Engineer: The starting design is a 93-residue minibinder against a Streptomyces anti-sigma factor antagonist.

Target: MDSDDRREEHTKLRVSLGRHGGWTVASLAGEIDLLTVPGLRARLGDLLADHGGRPRVIIDLGAVTFCDAHGLSALIGVHHTAARRGGTVRLVVPQGRVRTILRITRPTHNLQVHDTLNDALTVDPA

Starting binder: SLFNGLLILVEFLTPYGDDDGDDEDRDYELHIVEEPLTKEEAEAIENNPNDYEEVVRKILRKKAKKYPPSPYTEFLIEMGARSFAYYVNYLAQ

In silico complex, binder last:
Amino acid sequence: MDSDDRREEHTKLRVSLGRHGGWTVASLAGEIDLLTVPGLRARLGDLLADHGGRPRVIIDLGAVTFCDAHGLSALIGVHHTAARRGGTVRLVVPQGRVRTILRITRPTHNLQVHDTLNDALTVDPA
Amino acid sequence: SLFNGLLILVEFLTPYGDDDGDDEDRDYELHIVEEPLTKEEAEAIENNPNDYEEVVRKILRKKAKKYPPSPYTEFLIEMGARSFAYYVNYLAQ
């Protein structure tokens, strides 16, 4: 019919920001993959750079429908960047493939993974 | 070919920590290796524009044979094939 045949691309990734109880909440929707990761890295990098002092960020993947190794690497990178500044990153990850991979590899990345935004907001620092 | 020399990610897991026989709570380390497509692989993708994901899955399964298997090997192959097929489709536009 038209050129749209070649537009079977990943759903665009959206990042929405909010504030809850001293945390910046980045709500992600769509797919995190090779095509969307560069924009995600830039957006989260700006978020961390705009924080005064020690970043306190929750990344909510509740509306994420796909996340591959590129996406996992990007999330781990944001965590390490925040940790270098004495900050904290928490993830909200629904049950599924991403949660499974993060759980079975937890000793290698040490990310805080939570079922719900409320859980992530109420956990005391260790 | 447009796909010649592209790097594809091969993902695999190795056991992490002691294996005490408890399959329920085994931890793993994720490894990601970049491998170039061979000329034959690039041509196979190029010649099957309506089924990139299936072709890439076969490529990844073959490449994955050089690395240790795990209970998640097929899961990782499926994730990798979907991701690379979307990238190939993007490049073909």

How does it sit?

Analyst: The structures, and the effect of every change, are inferred by computation rather than measured. The binder's third helix lies across target Leu34, Leu35, Phe66 and Asp68, with a salt bridge from its Arg82 to target Glu31. Its strands and loops cover target Ala69, His70 and the helical stretch around Ile104, whose backbone hydrogen-bonds to that of binder Tyr28.

Engineer: In that third helix, Met79 rests against target Asp68. What does p.Met79Ile do?

Analyst: Predicted binding is about the same, so methionine stays. Isoleucine also reaches target Phe66, to no evident benefit.

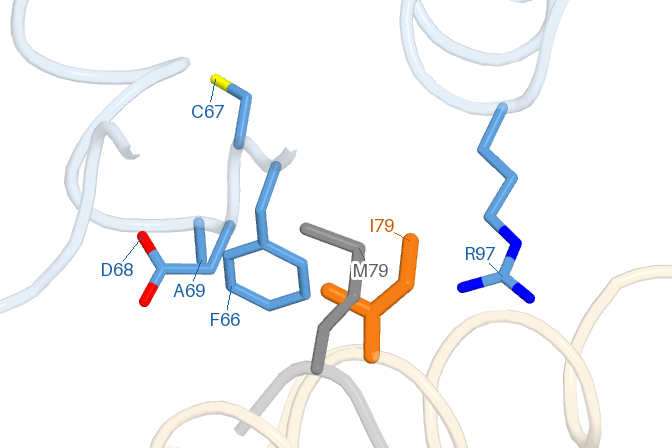
The change p.Met79Ile, old side chain gray and new orange, with target residues including Phe66 and Asp68 in blue. Each close-up shows one of several predicted models, with close polar atoms joined by dashes; some don't hold up in repeat predictions, and the text doesn't count them.

Engineer: And p.Asp27Tyr, where the loop aspartate touches target Pro107?

Analyst: That is a large predicted gain, and the variant becomes the working design. Tyrosine contacts target Ile104 as well as Pro107. Its ring probably covers this nonpolar patch better than a short, charged side chain can.

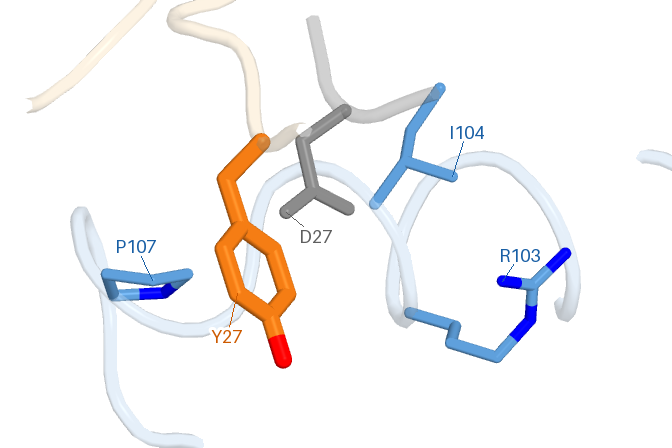
The change p.Asp27Tyr beside target Arg103, Ile104 and Pro107.

Engineer: Phe75, in the binder's third helix, lies against target Arg97 and Ile101. How does p.Phe75Leu fare?

Analyst: It ranks higher and is carried forward. Leucine keeps both contacts, while binder Tyr86 picks up target Glu31 and binder Glu78 loses a salt bridge to target Arg97. The smaller side chain may let the helix settle more comfortably.

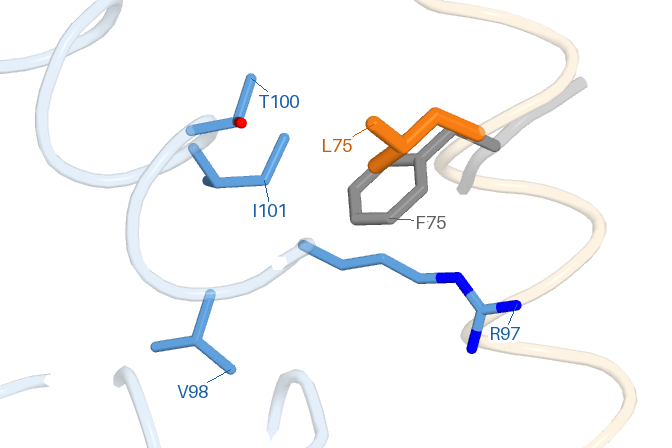
The change p.Phe75Leu with target Arg97 and Ile101.

Engineer: What about p.Leu13Val in the first strand? The leucine only grazes target Ile104 and Thr105.

Analyst: Predicted binding is far weaker, so leucine stays. Valine makes no steady target contact. Losing so light a touch hardly explains the size of the drop; leucine may also support the binder's own packing.

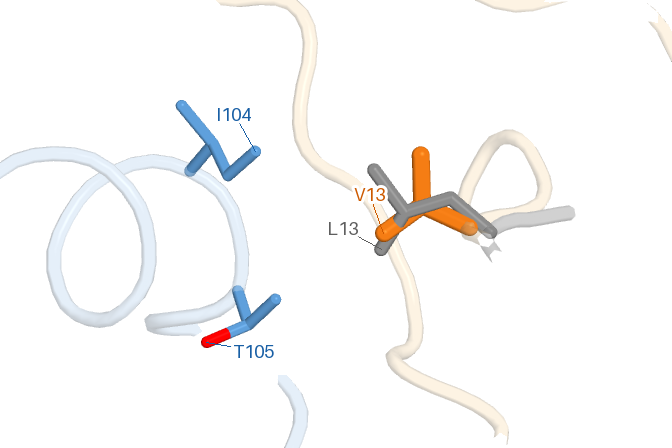
The change p.Leu13Val near target Ile104 and Thr105.

Engineer: Binder Met79 now touches target Asp68 and Arg97. What does p.Met79Ile do in this setting?

Analyst: It ranks level with the working design and is not kept. Isoleucine again adds target Phe66, and binder Glu78 regains its bridge to target Arg97, so extra contacts need not mean a predicted gain.

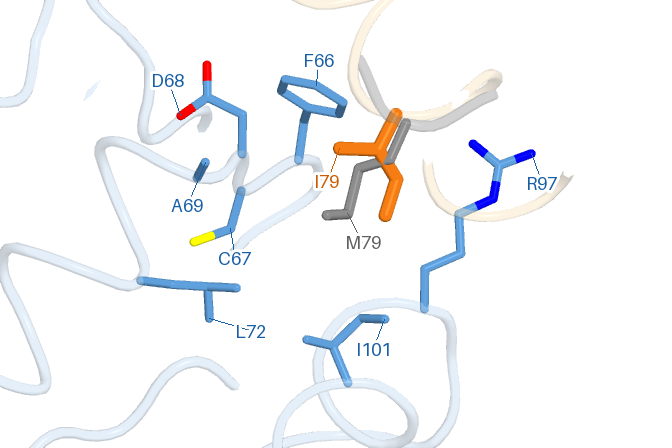
The change p.Met79Ile among target Phe66, Asp68 and Arg97.

Engineer: Its helix neighbour Glu78 just brushes target Arg97. What of p.Glu78Asp?

Analyst: The ranking hardly moves, and glutamate stays. Aspartate brushes the same arginine, while binder Tyr86 loses target Glu31. Side-chain length seems to matter little for this marginal contact.

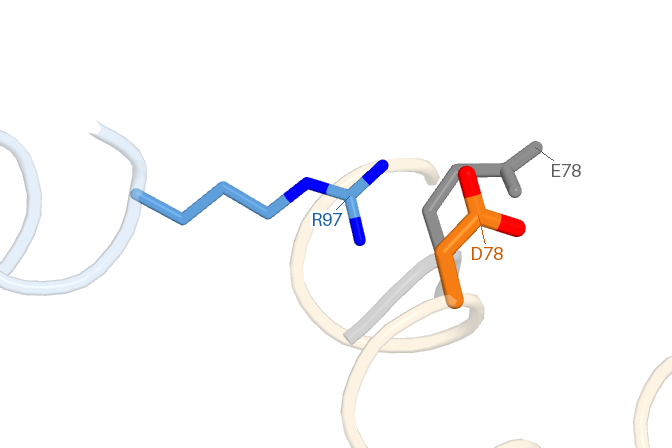
The change p.Glu78Asp with target Arg97.

Engineer: One variant pairs p.Glu11Ile with p.Ser83Thr. The first-strand glutamate touches target Ala69; the helix serine contacts target Phe66 and hydrogen-bonds to Asp68.

Analyst: The pair is predicted to impair binding and is dropped. Both new residues keep the old contacts, which leaves the loss unexplained, and neither change can be blamed alone.

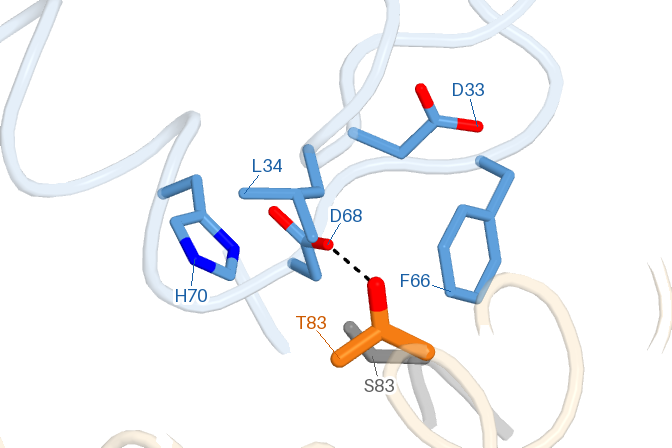
The change p.Ser83Thr with target Leu34, Phe66 and Asp68.

Engineer: Further along the helix, Tyr87 leans on target Leu34 and Leu35. And p.Tyr87Phe?

Analyst: It scores about even, so tyrosine remains. Phenylalanine meets both leucines, suggesting that the ring does the work and the hydroxyl is dispensable.

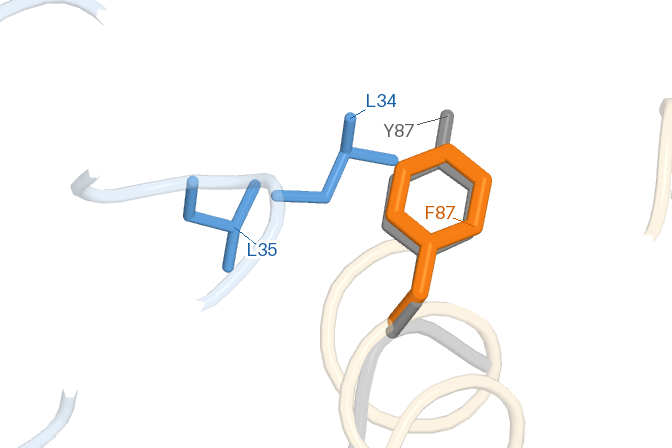
The change p.Tyr87Phe beside target Leu34 and Leu35.

Engineer: What happens with p.Tyr27Asp, replacing the loop tyrosine that covers target Ile104 and Pro107?

Analyst: The variant scores far below the working design, which keeps tyrosine. Aspartate holds only target Pro107, supporting the idea that this patch favors broad nonpolar cover.

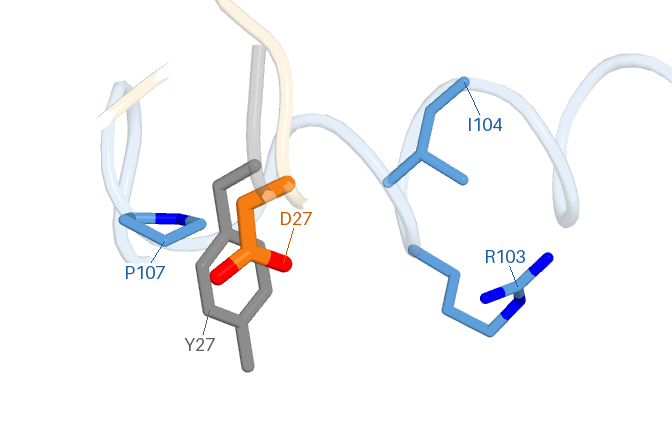
The change p.Tyr27Asp near target Ile104 and Pro107.

Engineer: How about p.Leu9Pro with p.Tyr86Lys? The first-strand leucine touches target His70, and the helix tyrosine touches target Glu31 and Phe66.

Analyst: Together they are predicted to improve binding, and both enter the working design. Proline contacts target Leu34 and His70. Lysine forms salt bridges with target Glu31 and Asp33 and lies against Leu35.

Elsewhere, binder Ile32 reaches target His70, binder Glu78 bridges to target Arg97, and binder Ser83 hydrogen-bonds to the backbone of target Leu34. Binder Leu76 loses target Ile101, and binder Arg82 is no longer close to the like charge of target Arg97. A positive charge between two acids is a plausible reason for the gain, but no variant separates the two changes.

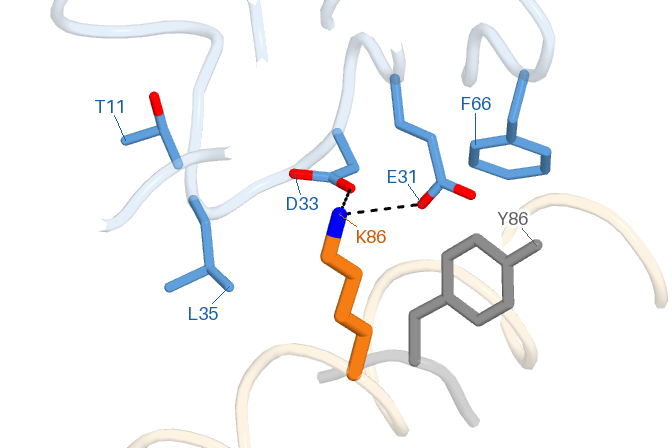
The change p.Tyr86Lys with target Glu31, Asp33 and Leu35.

Engineer: Take p.Leu75Ile with p.Gly80Gln, both in the third helix. The leucine contacts target Arg97 and Ile101, while the glycine has no steady partner.

Analyst: Predicted binding is essentially unchanged, and neither is kept. Isoleucine loses target Ile101, and glutamine skims target Leu34 and Asp68. The effects could be small or could cancel.

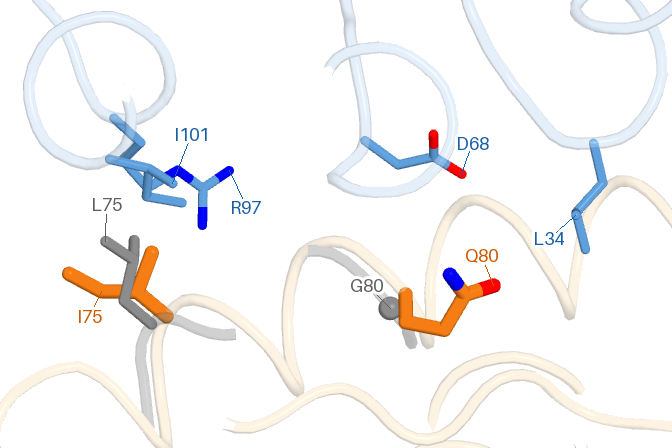
The changes p.Leu75Ile and p.Gly80Gln with target Leu34, Asp68, Arg97 and Ile101.

Engineer: And p.Gly80Gln alone, from that same unengaged glycine?

Analyst: It ranks about the same, so glycine stays. Glutamine makes only glancing contact with target Leu34, Asp68 and His70. That suggests both changes in the previous pair are simply tolerated.

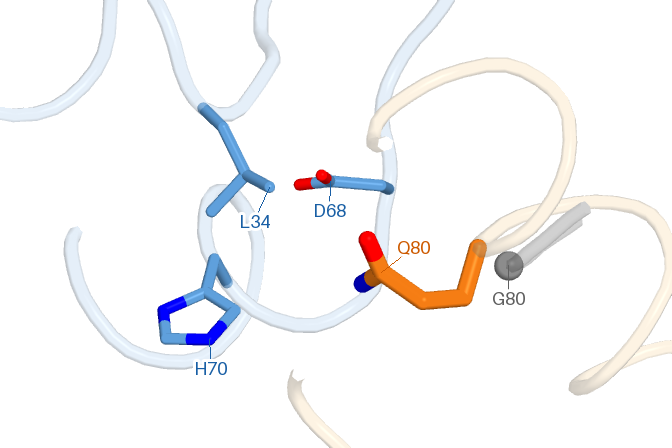
The change p.Gly80Gln near target Leu34, Asp68 and His70.

Engineer: Suppose p.Gly80Gln comes with p.Glu34Tyr. Binder Glu34, in the second strand, hydrogen-bonds to target His70.

Analyst: There is no clear predicted gain or loss, and the working design stands. Tyrosine both bonds to and rests on target His70, glutamine hydrogen-bonds to target Asp68, and binder Glu11 bonds to the backbone of target His70. However, binder Pro9 loses that histidine and binder Ile32 loses target Ala69, perhaps offsetting the additions.

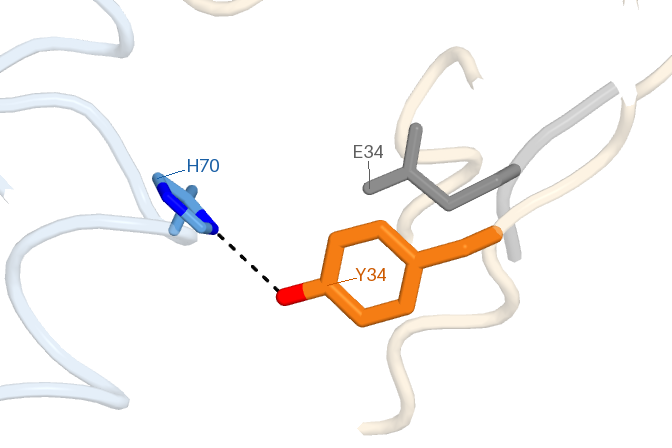
The change p.Glu34Tyr beside target His70.

Engineer: Binder Met79 currently touches only target Asp68. What does p.Met79His do?

Analyst: It ranks lower and is set aside. Histidine contacts target Phe66, Cys67 and Asp68 and hydrogen-bonds to the cysteine's backbone, while binder Lys86 loses target Leu35. Since isoleucine is tolerated here, the site may prefer a nonpolar side chain, with one hydrogen bond failing to repay the burial of a polar ring.

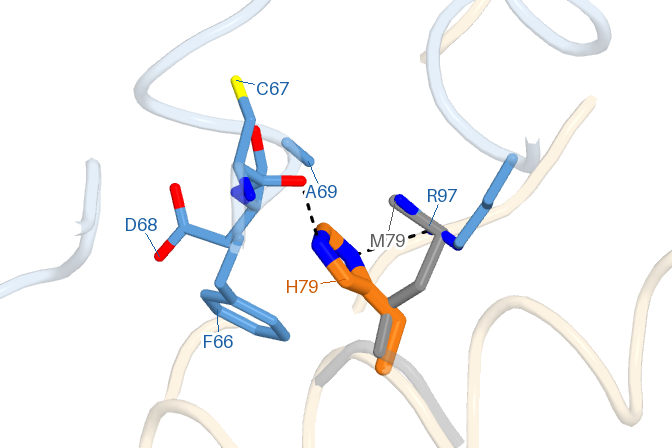
The change p.Met79His with target Phe66, Cys67 and Asp68.

Engineer: What about p.Tyr27Lys with p.Glu34Thr? The tyrosine covers target Ile104 and Pro107, and the glutamate bonds to target His70.

Analyst: That is a predicted loss, so neither is adopted. Threonine has no steady target contact. Lysine keeps both of tyrosine's partners and hydrogen-bonds to the backbone of target Arg103, but brings its charge near that arginine's. Repulsion and the missing ring may be responsible, though the threonine could contribute.

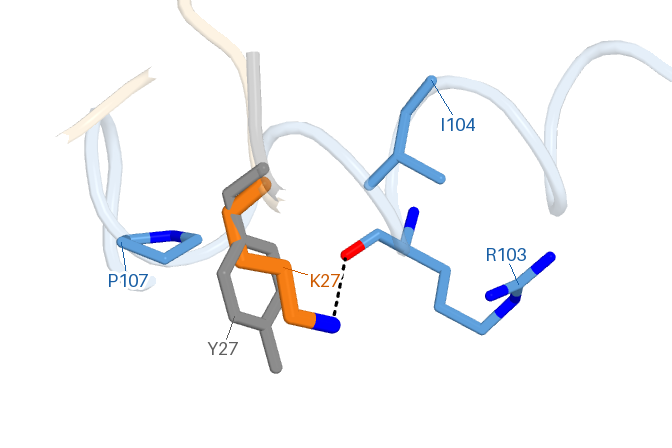
The change p.Tyr27Lys with target Arg103, Ile104 and Pro107.

Engineer: And p.Glu34Leu alone, replacing that hydrogen-bond partner of target His70?

Analyst: It scores on a par with the working design, so glutamate stays. Leucine only grazes the histidine. The hydrogen bond appears dispensable, which points toward the lysine in the previous variant without proving it.

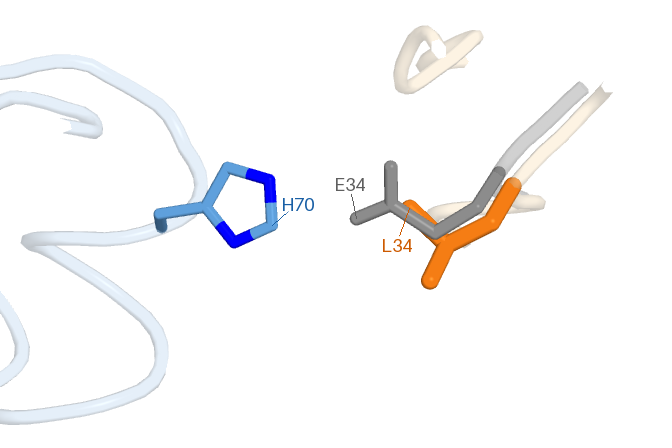
The change p.Glu34Leu near target His70.

Engineer: Which design ranks highest overall?

Analyst: The one carrying p.Leu9Pro, p.Asp27Tyr, p.Phe75Leu and p.Tyr86Lys. It ranks far above the start, and its interface is predicted with confidence.

Its sequence: SLFNGLLIPVEFLTPYGDDDGDDEDRYYELHIVEEPLTKEEAEAIENNPNDYEEVVRKILRKKAKKYPPSPYTELLIEMGARSFAKYVNYLAQ

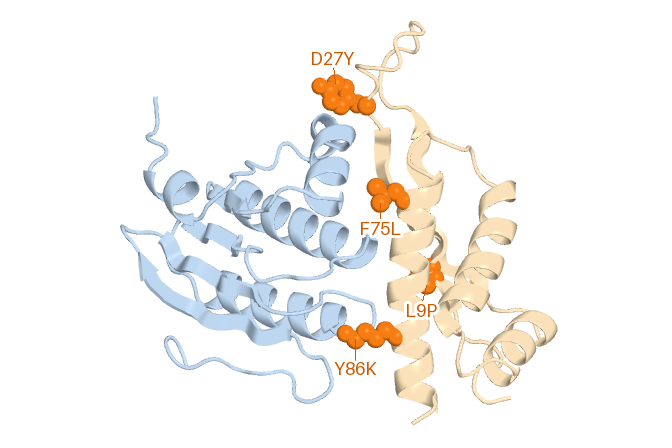
The whole final complex, target pale blue and binder pale orange, with side chains that differ from the start as orange spheres.

Engineer: So what does this target want from a binder?

Analyst: The predictions most strongly favor nonpolar cover around target Ile104: tyrosine at binder position 27 and leucine at 13, near the backbone pairing made by binder Tyr28. Along the binder's third helix, they favor an aliphatic residue over phenylalanine at 75, methionine or isoleucine at 79, and accept either tyrosine or phenylalanine at 87 against target Leu34 and Leu35. They also favor lysine at 86, facing target Glu31 and Asp33, together with proline at 9.

Binder positions 34, 78 and 80 look permissive, and added contacts at 34 and 80 bring no predicted gain. The changes to avoid are aspartate at 27, valine at 13 and histidine at 79, along with the binder pairings of Ile11 with Thr83 and Lys27 with Thr34.